The target is the large ribosomal subunit protein bL20 from Campylobacter curvus.

Target sequence: MARVKTGVVRRRRHKKVLKLARGFFSARHKHFRKAKEQLERSLVYAYRDRRQKKRDFRRLWIVRINAACRLNDLSYSRFMNGLKKANIELDRKILADLAMNDAKAFAALAKQAKDALK

Starting antibody Fv, numbered sequentially along each chain: VH: QVQLVQSGAEVKKPGSSVKVSCKASGGTFSKFSISWVRQAPGQGLEYLGWILNLLGYTKYNEKFKGRVTITADKSTSTAYMELSSLRSEDTAVYYCARSEGGYRILANAFAYWGQGTMVTVSS VL: DVVMTQSPLSLPVTLGQPASISCRSSQSLLDSDGITYLYWFQQRPGQSPRRLIYKVSNRSSGVPDRFSGSGSGTDFTLKISRVEAEDVGVYYCMQSDIDGATFGQGTKLEIK

The two are predicted to dock like this:
Amino acid sequence: MARVKTGVVRRRRHKKVLKLARGFFSARHKHFRKAKEQLERSLVYAYRDRRQKKRDFRRLWIVRINAACRLNDLSYSRFMNGLKKANIELDRKILADLAMNDAKAFAALAKQAKDALK
Amino acid sequence: QVQLVQSGAEVKKPGSSVKVSCKASGGTFSKFSISWVRQAPGQGLEYLGWILNLLGYTKYNEKFKGRVTITADKSTSTAYMELSSLRSEDTAVYYCARSEGGYRILANAFAYWGQGTMVTVSS
Amino acid sequence: DVVMTQSPLSLPVTLGQPASISCRSSQSLLDSDGITYLYWFQQRPGQSPRRLIYKVSNRSSGVPDRFSGSGSGTDFTLKISRVEAEDVGVYYCMQSDIDGATFGQGTKLEIK
């Protein structure tokens, strides 16, 4: 019987799936089965299941924005409300890009949001 | 009412720099972006970079990384594109283009174009 | 880098007849936000480019309804239902995202 051979193949596949899923939303990479399911969906059906992909990436944007807001002593909700009060209307994609790539620009935006909330 | 007026034609030597201006009228300057595109004689359009006017946040085409600087001056409603270390291959008409006013800058980009600025690089 | 390929590169058309320009991308243009950032521009001789279509099929303000855009994924089409003399020029497709933009090579439309 090839039980040992089967075990090695399964272990190698498990490790590969977790490595490939590393860039997804943090909650998902902690659970192999959920990470594998999401990875398979994104690799096989990405262009066919745009609504699921859209929701997954929007959650990632919000996670990134929220982390940057916390560094500036704001919740995500207060940040977005502050921007609205300051009449600043930016795509979440742009806000997430700022959060990742320009902490100084994000901090300036956060200050404007804080000032508008006062 | 939207209008983008660019600075006049320039003749430059290799190794020098050029700074093209783009004065925007119509709408609120901080609510849109300015993108820069060039067109060599008889050739197609090539993207250089863009600026989010509100924050001065910029993105550049990697091909021009280190040579292109895009800035915006809210007080004059003017964006600038500076290209350094000029080569003869940089001879082109340089255009600015802006997004629609308001939000969704990415989806509504390149809505209005300036008249173009001819930059000639020759020895 | 996304490569945008147009065909044909030269398009002679009889006045009043339809015209069709194809644009293909090296990868899907459907972005993670569910929007397909595909644009069409017209450049008349001696003039600046003018945006005709944004987001695949939306006509810009002032663009006649004889212009229409369609497509998805990697394959896109600009159609002119009845070519007029003022339609002479070069047509460009373009894709963009937050990190940049890429134009097709252009399609020169002429009246034969």

All structures and binding effects described here come from computation, not measurement.

What happens with heavy N53D/R104N, given that Asn53 has no steady contact and Arg104 hydrogen-bonds through its backbone to target Asp91? Predicted affinity is far lower than at the start, and the antibody cannot be placed reliably. A new charge may unsettle CDR-H2, but either change could be responsible.

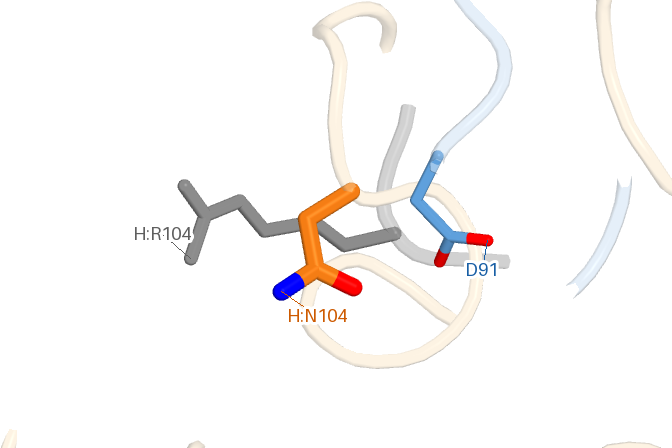
Heavy R104N beside target Asp91, with the old side chain gray, the new one orange and the target blue. In every panel, a dashed line is a polar contact in that particular model; some don't hold up in repeat predictions, and the text doesn't count them.

Heavy Lys59 forms a salt bridge with target Asp97, and heavy Leu106 rests against target Lys93 and Ile94. How does heavy K59R/L106D fare? Predicted affinity is about level, so the starting design stays. Arginine keeps the bridge, while aspartate loses the packing. The pose shifts and brings heavy Trp50 and Tyr57 onto Ile94, which may compensate.

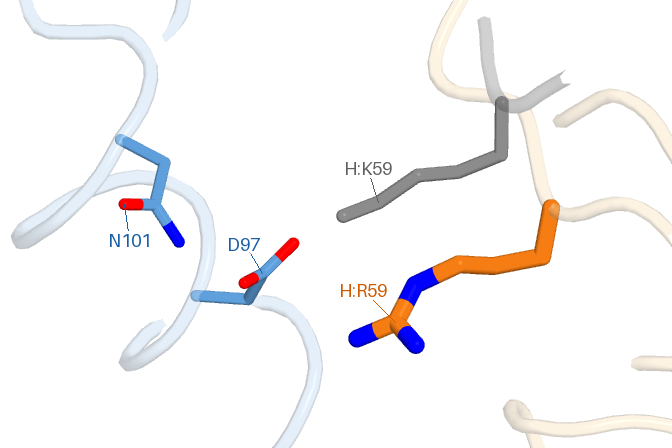
Heavy K59R with target Asp97 and Asn101.

What about heavy I105Y with light L30Y, where the isoleucine grazes target Leu90, Asp91 and Ile94 and the leucine grazes Arg50? The modelled interface deteriorates. Heavy Tyr105 meets target Glu89 and Leu90, and light Tyr30 reaches Arg51, Lys53 and Lys54, but heavy Leu55 leaves target Leu109. The rings may gain contacts at the expense of the existing fit.

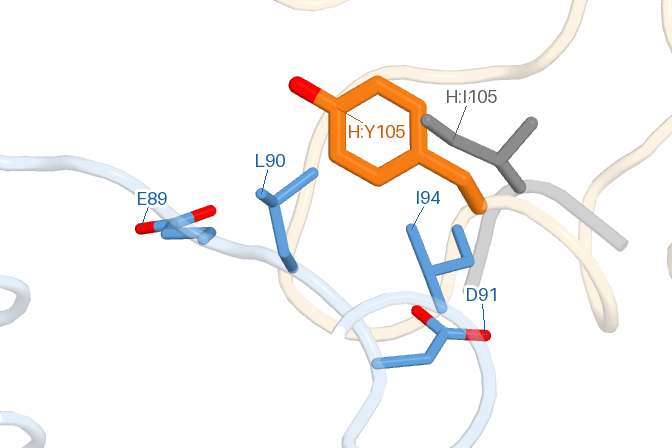
Heavy I105Y with target Glu89, Leu90, Asp91 and Ile94.

How does heavy L52W/K59V compare, replacing the leucine on target Leu90 and the lysine paired with Asp97? This candidate is expected to be a far weaker binder, with no dependable pose. Valine cannot form the salt bridge, and tryptophan may crowd the hydrophobic patch.

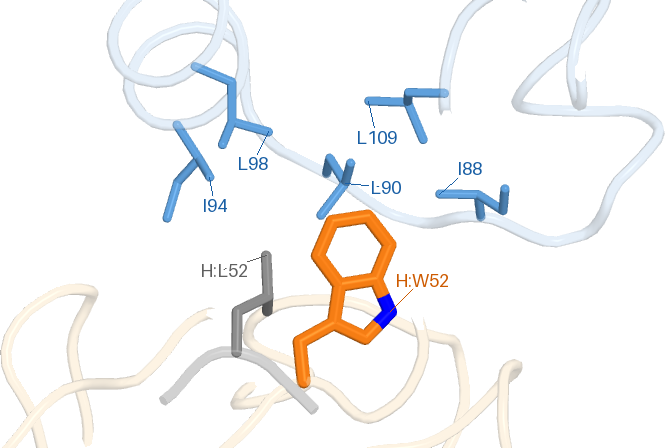
Heavy L52W among target Ile88, Leu90, Ile94, Leu98 and Leu109.

What follows from heavy F32Q with light N58T/I98L, where only light Ile98 has steady contacts, to target Ile94 and Asp97? Predicted affinity is lower. Light Leu98 keeps Asp97 but loses Ile94, and heavy Leu55 slips off target Leu109. Reduced hydrophobic packing is a plausible cause.

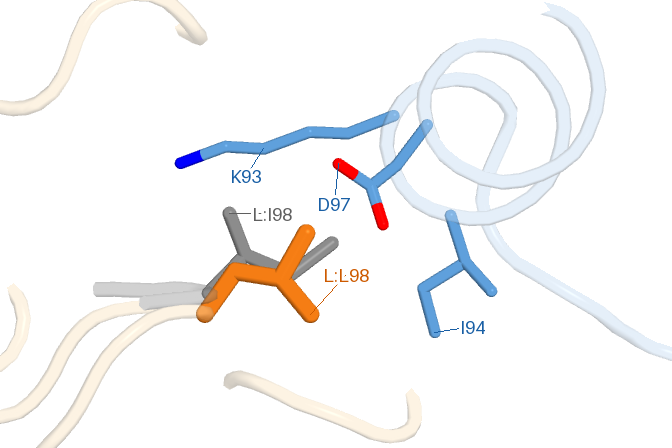
Light I98L with target Lys93, Ile94 and Asp97.

And if light I98L is instead paired with heavy Y103K, replacing a tyrosine that lies against target Glu89? The modelled interface deteriorates again. Light Leu98 now touches target Lys93 and Ile94, and heavy Lys103 bonds backbone to backbone with Asp91. The cost may lie elsewhere, as heavy Tyr57 and Leu106 both lose packing.

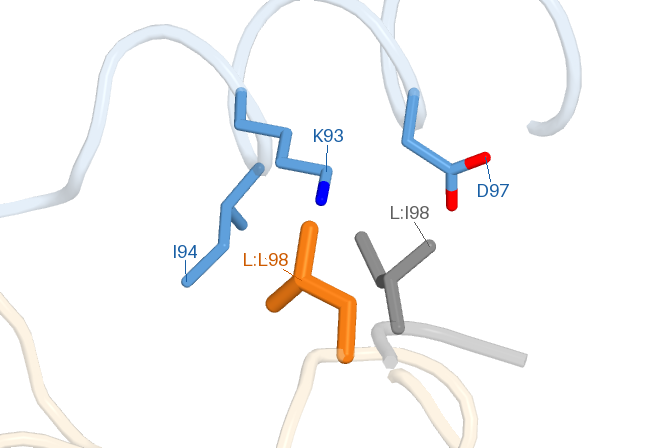
Light I98L in this pairing, beside target Lys93, Ile94 and Asp97.

Heavy Lys31 brushes target Asn87, and heavy Ile105 skims Leu90, Asp91 and Ile94. What does heavy K31N/I105F do? A weaker binder is expected. The asparagine stays marginal, while the phenylalanine meets target Ile94 and bonds through its backbone to Asp91. Heavy Leu106 loses Ile94 and heavy Leu55 loses Leu109, suggesting that the ring displaces useful packing.

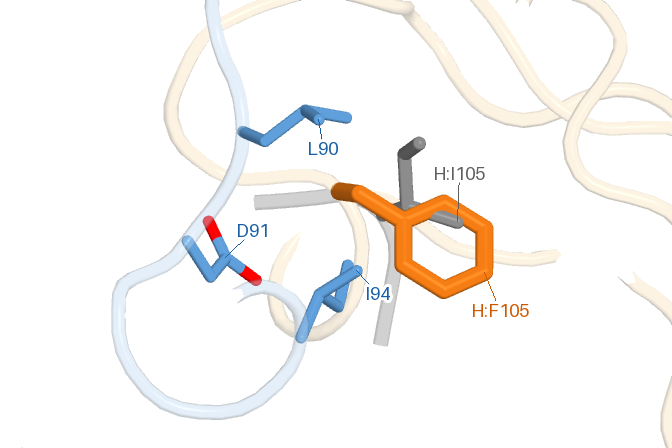
Heavy I105F with target Leu90, Asp91 and Ile94.

What comes of heavy Y103K/R104N with light N58T, altering the tyrosine on target Glu89, the arginine bonded to Asp91 and an asparagine without steady contact? Predicted affinity is higher, and all three changes carry forward. Heavy Lys103 makes only glancing contact, and heavy Asn104 keeps the backbone bond. Heavy Ile105 settles onto target Ile94, while the backbone of heavy Leu106 bonds to Asp91. CDR-H3 may sit better, but each change has also appeared in a losing candidate, so context seems to matter.

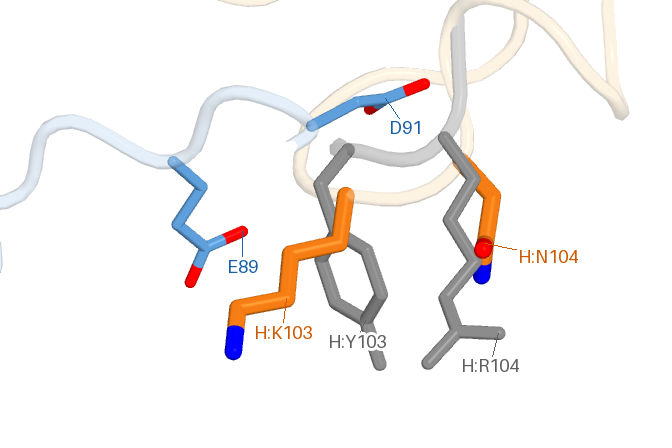
Heavy Y103K/R104N with target Glu89 and Asp91.

In the best design so far, light Leu30 touches target Arg50 and light Ser32 touches Phe57. Where does light L30E/S32L lead? Predicted affinity hardly moves, and neither change is kept. The glutamate has no steady partner, while the new leucine lies against target Lys54 and Phe57 and bonds through its backbone to Arg58. Gain and loss may cancel.

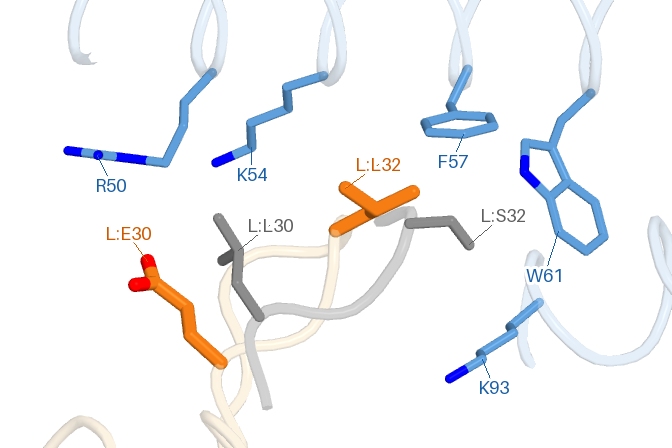
Light L30E/S32L with target Arg50, Lys54, Phe57, Trp61 and Lys93.

What is the effect of heavy L52Y/N104R with light D33K, at positions contacting target Leu90, Asp91 and Trp61, respectively? The modelled interface deteriorates sharply, leaving no trustworthy pose. Tyrosine may be too bulky here, and the new lysine could be repelled by target Lys93.

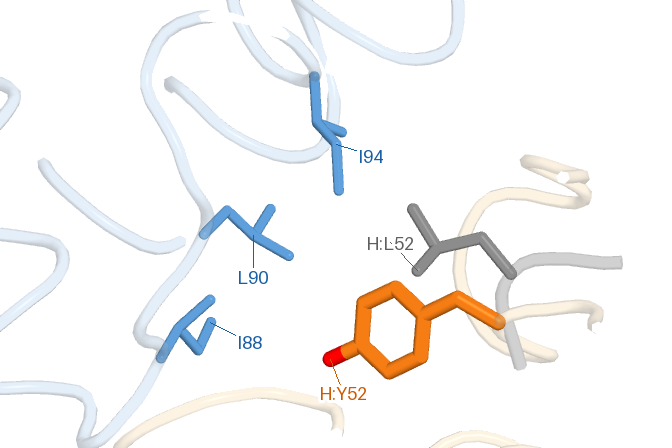
Heavy L52Y with target Ile88, Leu90 and Ile94.

Heavy Asn104 and Leu106 make backbone bonds to target Asp91, the leucine also covers Lys93 and Ile94, and light Gly34 grazes Lys54. How about heavy N104H/L106Y with light G34Q? Predicted affinity is much the same, so the candidate is set aside. Histidine and tyrosine both hydrogen-bond to Asp91, and glutamine leans on Lys54. Heavy positions 105 and 106 give up Ile94, however, perhaps offsetting those gains.

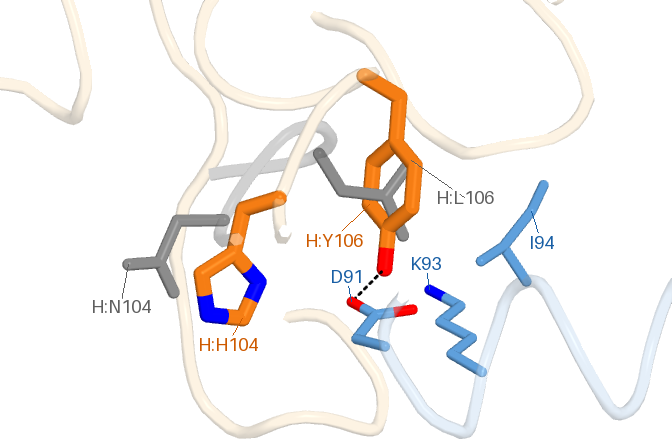
Heavy N104H/L106Y with target Asp91, Lys93 and Ile94.

What does light S32F/I98L bring, with the serine on target Phe57 and the isoleucine on Lys93, Ile94 and Asp97? Expected binding is similar, and neither change is adopted. Phenylalanine spreads across target Glu40, Phe57, Trp61 and Lys93, but leucine loses Ile94 and heavy Asn104 loses its bond to Asp91. This looks like an even trade.

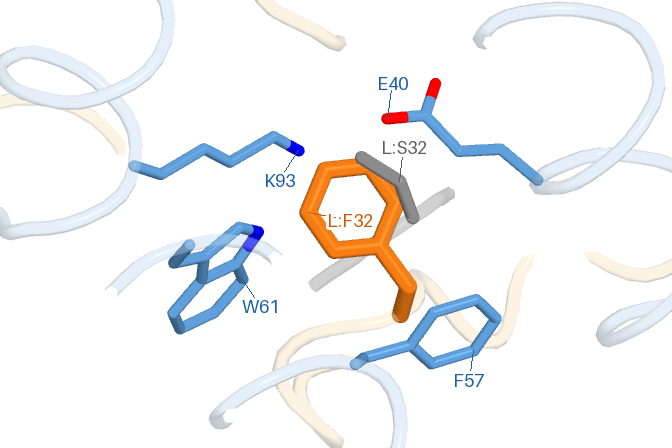
Light S32F with target Glu40, Phe57, Trp61 and Lys93.

Heavy Phe32 lacks a steady contact, and heavy Lys103 just reaches target Glu89 and Asp91. How does heavy F32Q/K103R compare? Predicted affinity holds steady, and the best design so far stands. Arginine sits near the like charge of target Arg92, and heavy Ile105 and Leu106 shed some packing. The contacts do not explain why this is tolerated.

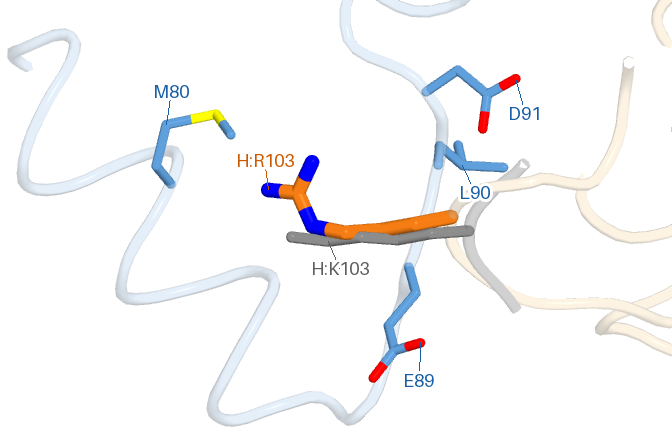
Heavy K103R with target Met80, Glu89, Leu90 and Asp91.

What about heavy L52N/I105H, where the leucine covers target Leu90 and the isoleucine contacts Asp91 and Ile94? A far weaker binder is expected, and no reliable pose emerges. Both changes put polar groups where hydrophobic side chains meet, which probably makes burial costly.

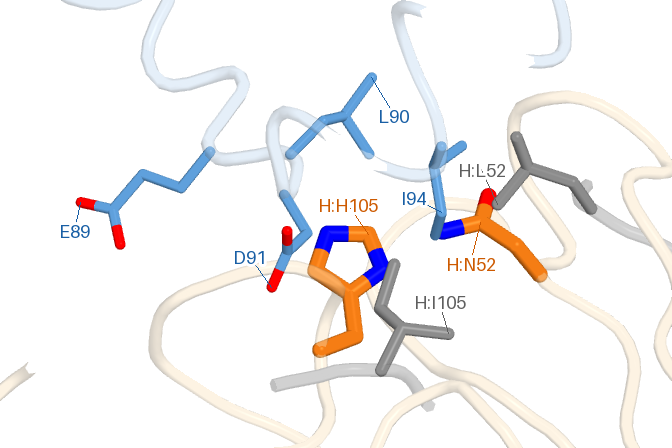
Heavy L52N/I105H with target Glu89, Leu90, Asp91 and Ile94.

Heavy Leu54 touches target Ile88, light Asp31 pairs with Lys93, and light Asp33 lies against Trp61. What happens with heavy L54M and light D31E/D33L? Predicted affinity is lower. Each replacement keeps its partner, and methionine adds target Leu90, but heavy Ile105 loses its hold on Asp91 and Ile94. That indirect loss may contribute.

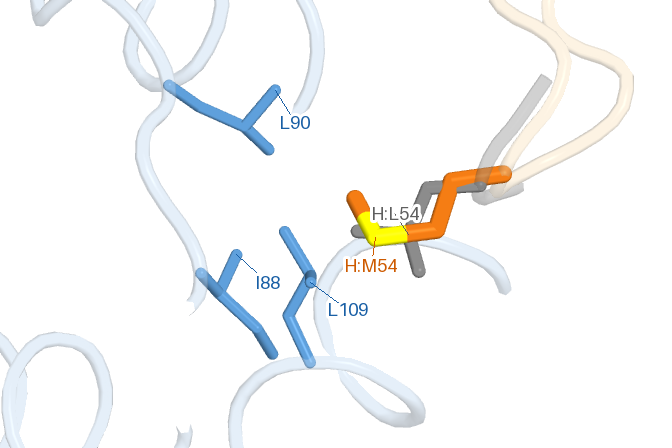
Heavy L54M with target Ile88, Leu90 and Leu109.

How do heavy G102L and light G100T fare, when the first glycine skims target Glu89 and the second has no steady contact? The modelled interface improves, and both changes are kept. Heavy Leu102 rests on target Ile88 and Leu90, while light Thr100 finds no partner. Heavy Lys31 bonds to the backbone of target Asn87 and light Asp33 pairs with Lys93, although heavy Ile105 and Leu106 lose their bonds to Asp91. Added hydrophobic burial is a likely reason, but neither change is tested alone.

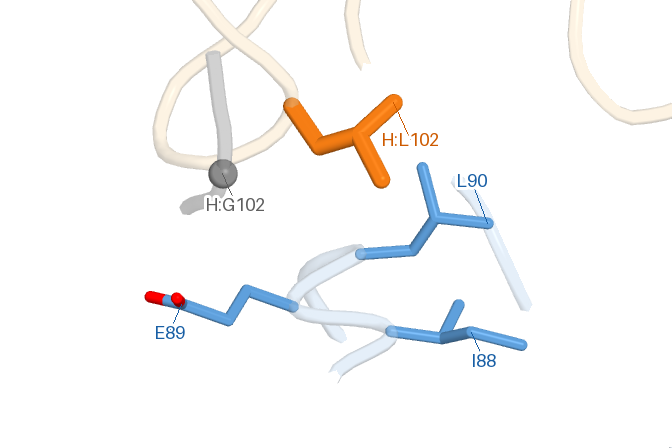
Heavy G102L with target Ile88, Glu89 and Leu90.

Heavy Leu102 now covers target Ile88 and Leu90, heavy Ile105 meets Ile94, and light Ser32 meets Phe57. What results from heavy L102Y/I105V with light S32I? Predicted affinity is far lower. Light Ile32 spans target Lys54, Phe57 and Trp61, but the tyrosine and valine only brush acidic target residues. Losing the hydrophobic grip of both heavy positions probably dominates.

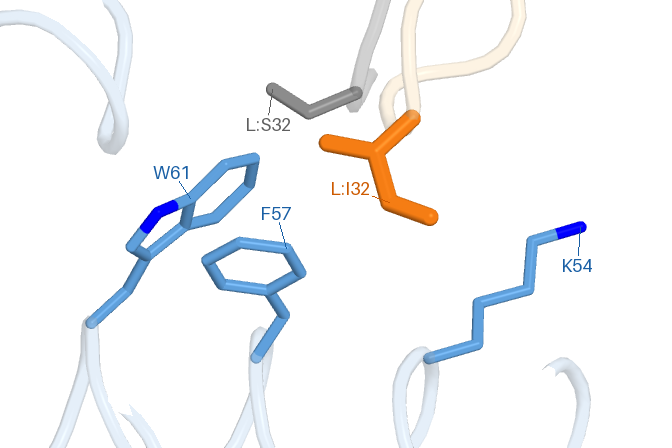
Light S32I with target Lys54, Phe57 and Trp61, the old binder laid onto the new pose.

What does light S32V/D99N do, with the serine on target Phe57 and the aspartate near target Asp97? The modelled interface improves slightly, and both changes are retained. Valine touches Phe57 and Trp61, asparagine has no steady contact, and light Leu30 leaves target Arg50. Extra packing on the aromatic rings, relief of charge repulsion, or both may account for the small gain.

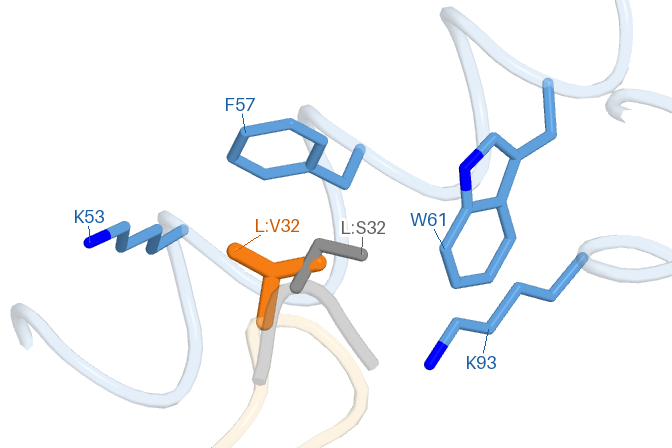
Light S32V with target Lys53, Phe57, Trp61 and Lys93.

The best design overall carries heavy G102L/Y103K/R104N and light S32V/N58T/D99N/G100T. Its interface is modelled with confidence, and it is expected to be a far stronger binder than the start.

Final sequence: VH: QVQLVQSGAEVKKPGSSVKVSCKASGGTFSKFSISWVRQAPGQGLEYLGWILNLLGYTKYNEKFKGRVTITADKSTSTAYMELSSLRSEDTAVYYCARSEGLKNILANAFAYWGQGTMVTVSS VL: DVVMTQSPLSLPVTLGQPASISCRSSQSLLDVDGITYLYWFQQRPGQSPRRLIYKVSTRSSGVPDRFSGSGSGTDFTLKISRVEAEDVGVYYCMQSDINTATFGQGTKLEIK

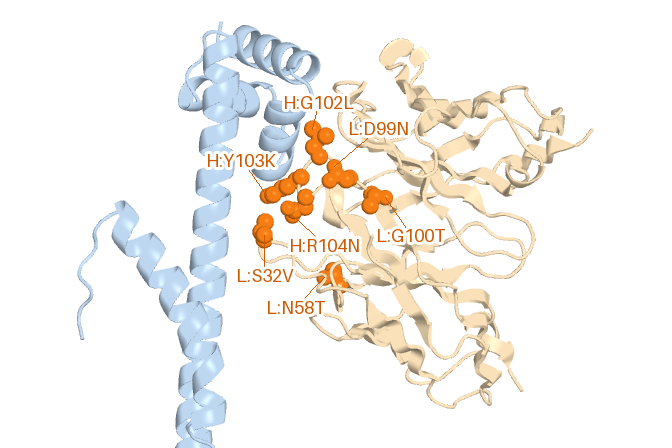
The final complex, with the target pale blue, the binder pale orange and side chains that differ from the start as orange spheres.

The predictions favor aliphatic side chains over the target's hydrophobic surface: heavy Leu52, Leu54 and Leu102 on Ile88 and Leu90, heavy Leu55 on Leu98 and Leu109, and heavy Ile105, heavy Leu106 and light Ile98 around Ile94. Light Val32 suits target Phe57 and Trp61, while candidates with larger residues there show no net gain.

They also favor complementary polar partners: light Asp31 and Asp33 for target Lys93, heavy Lys59 and Tyr57 for target Asp97, with a neutral residue at light position 99, and heavy Lys31 for the backbone of target Ala86 and Asn87.

Because the changes come in groups, the warnings are tentative. The predictions argue against aromatic or polar replacements at heavy position 52, rings at heavy positions 102 and 105, a positive charge at light position 33, and new contacts that cost existing hydrophobic packing.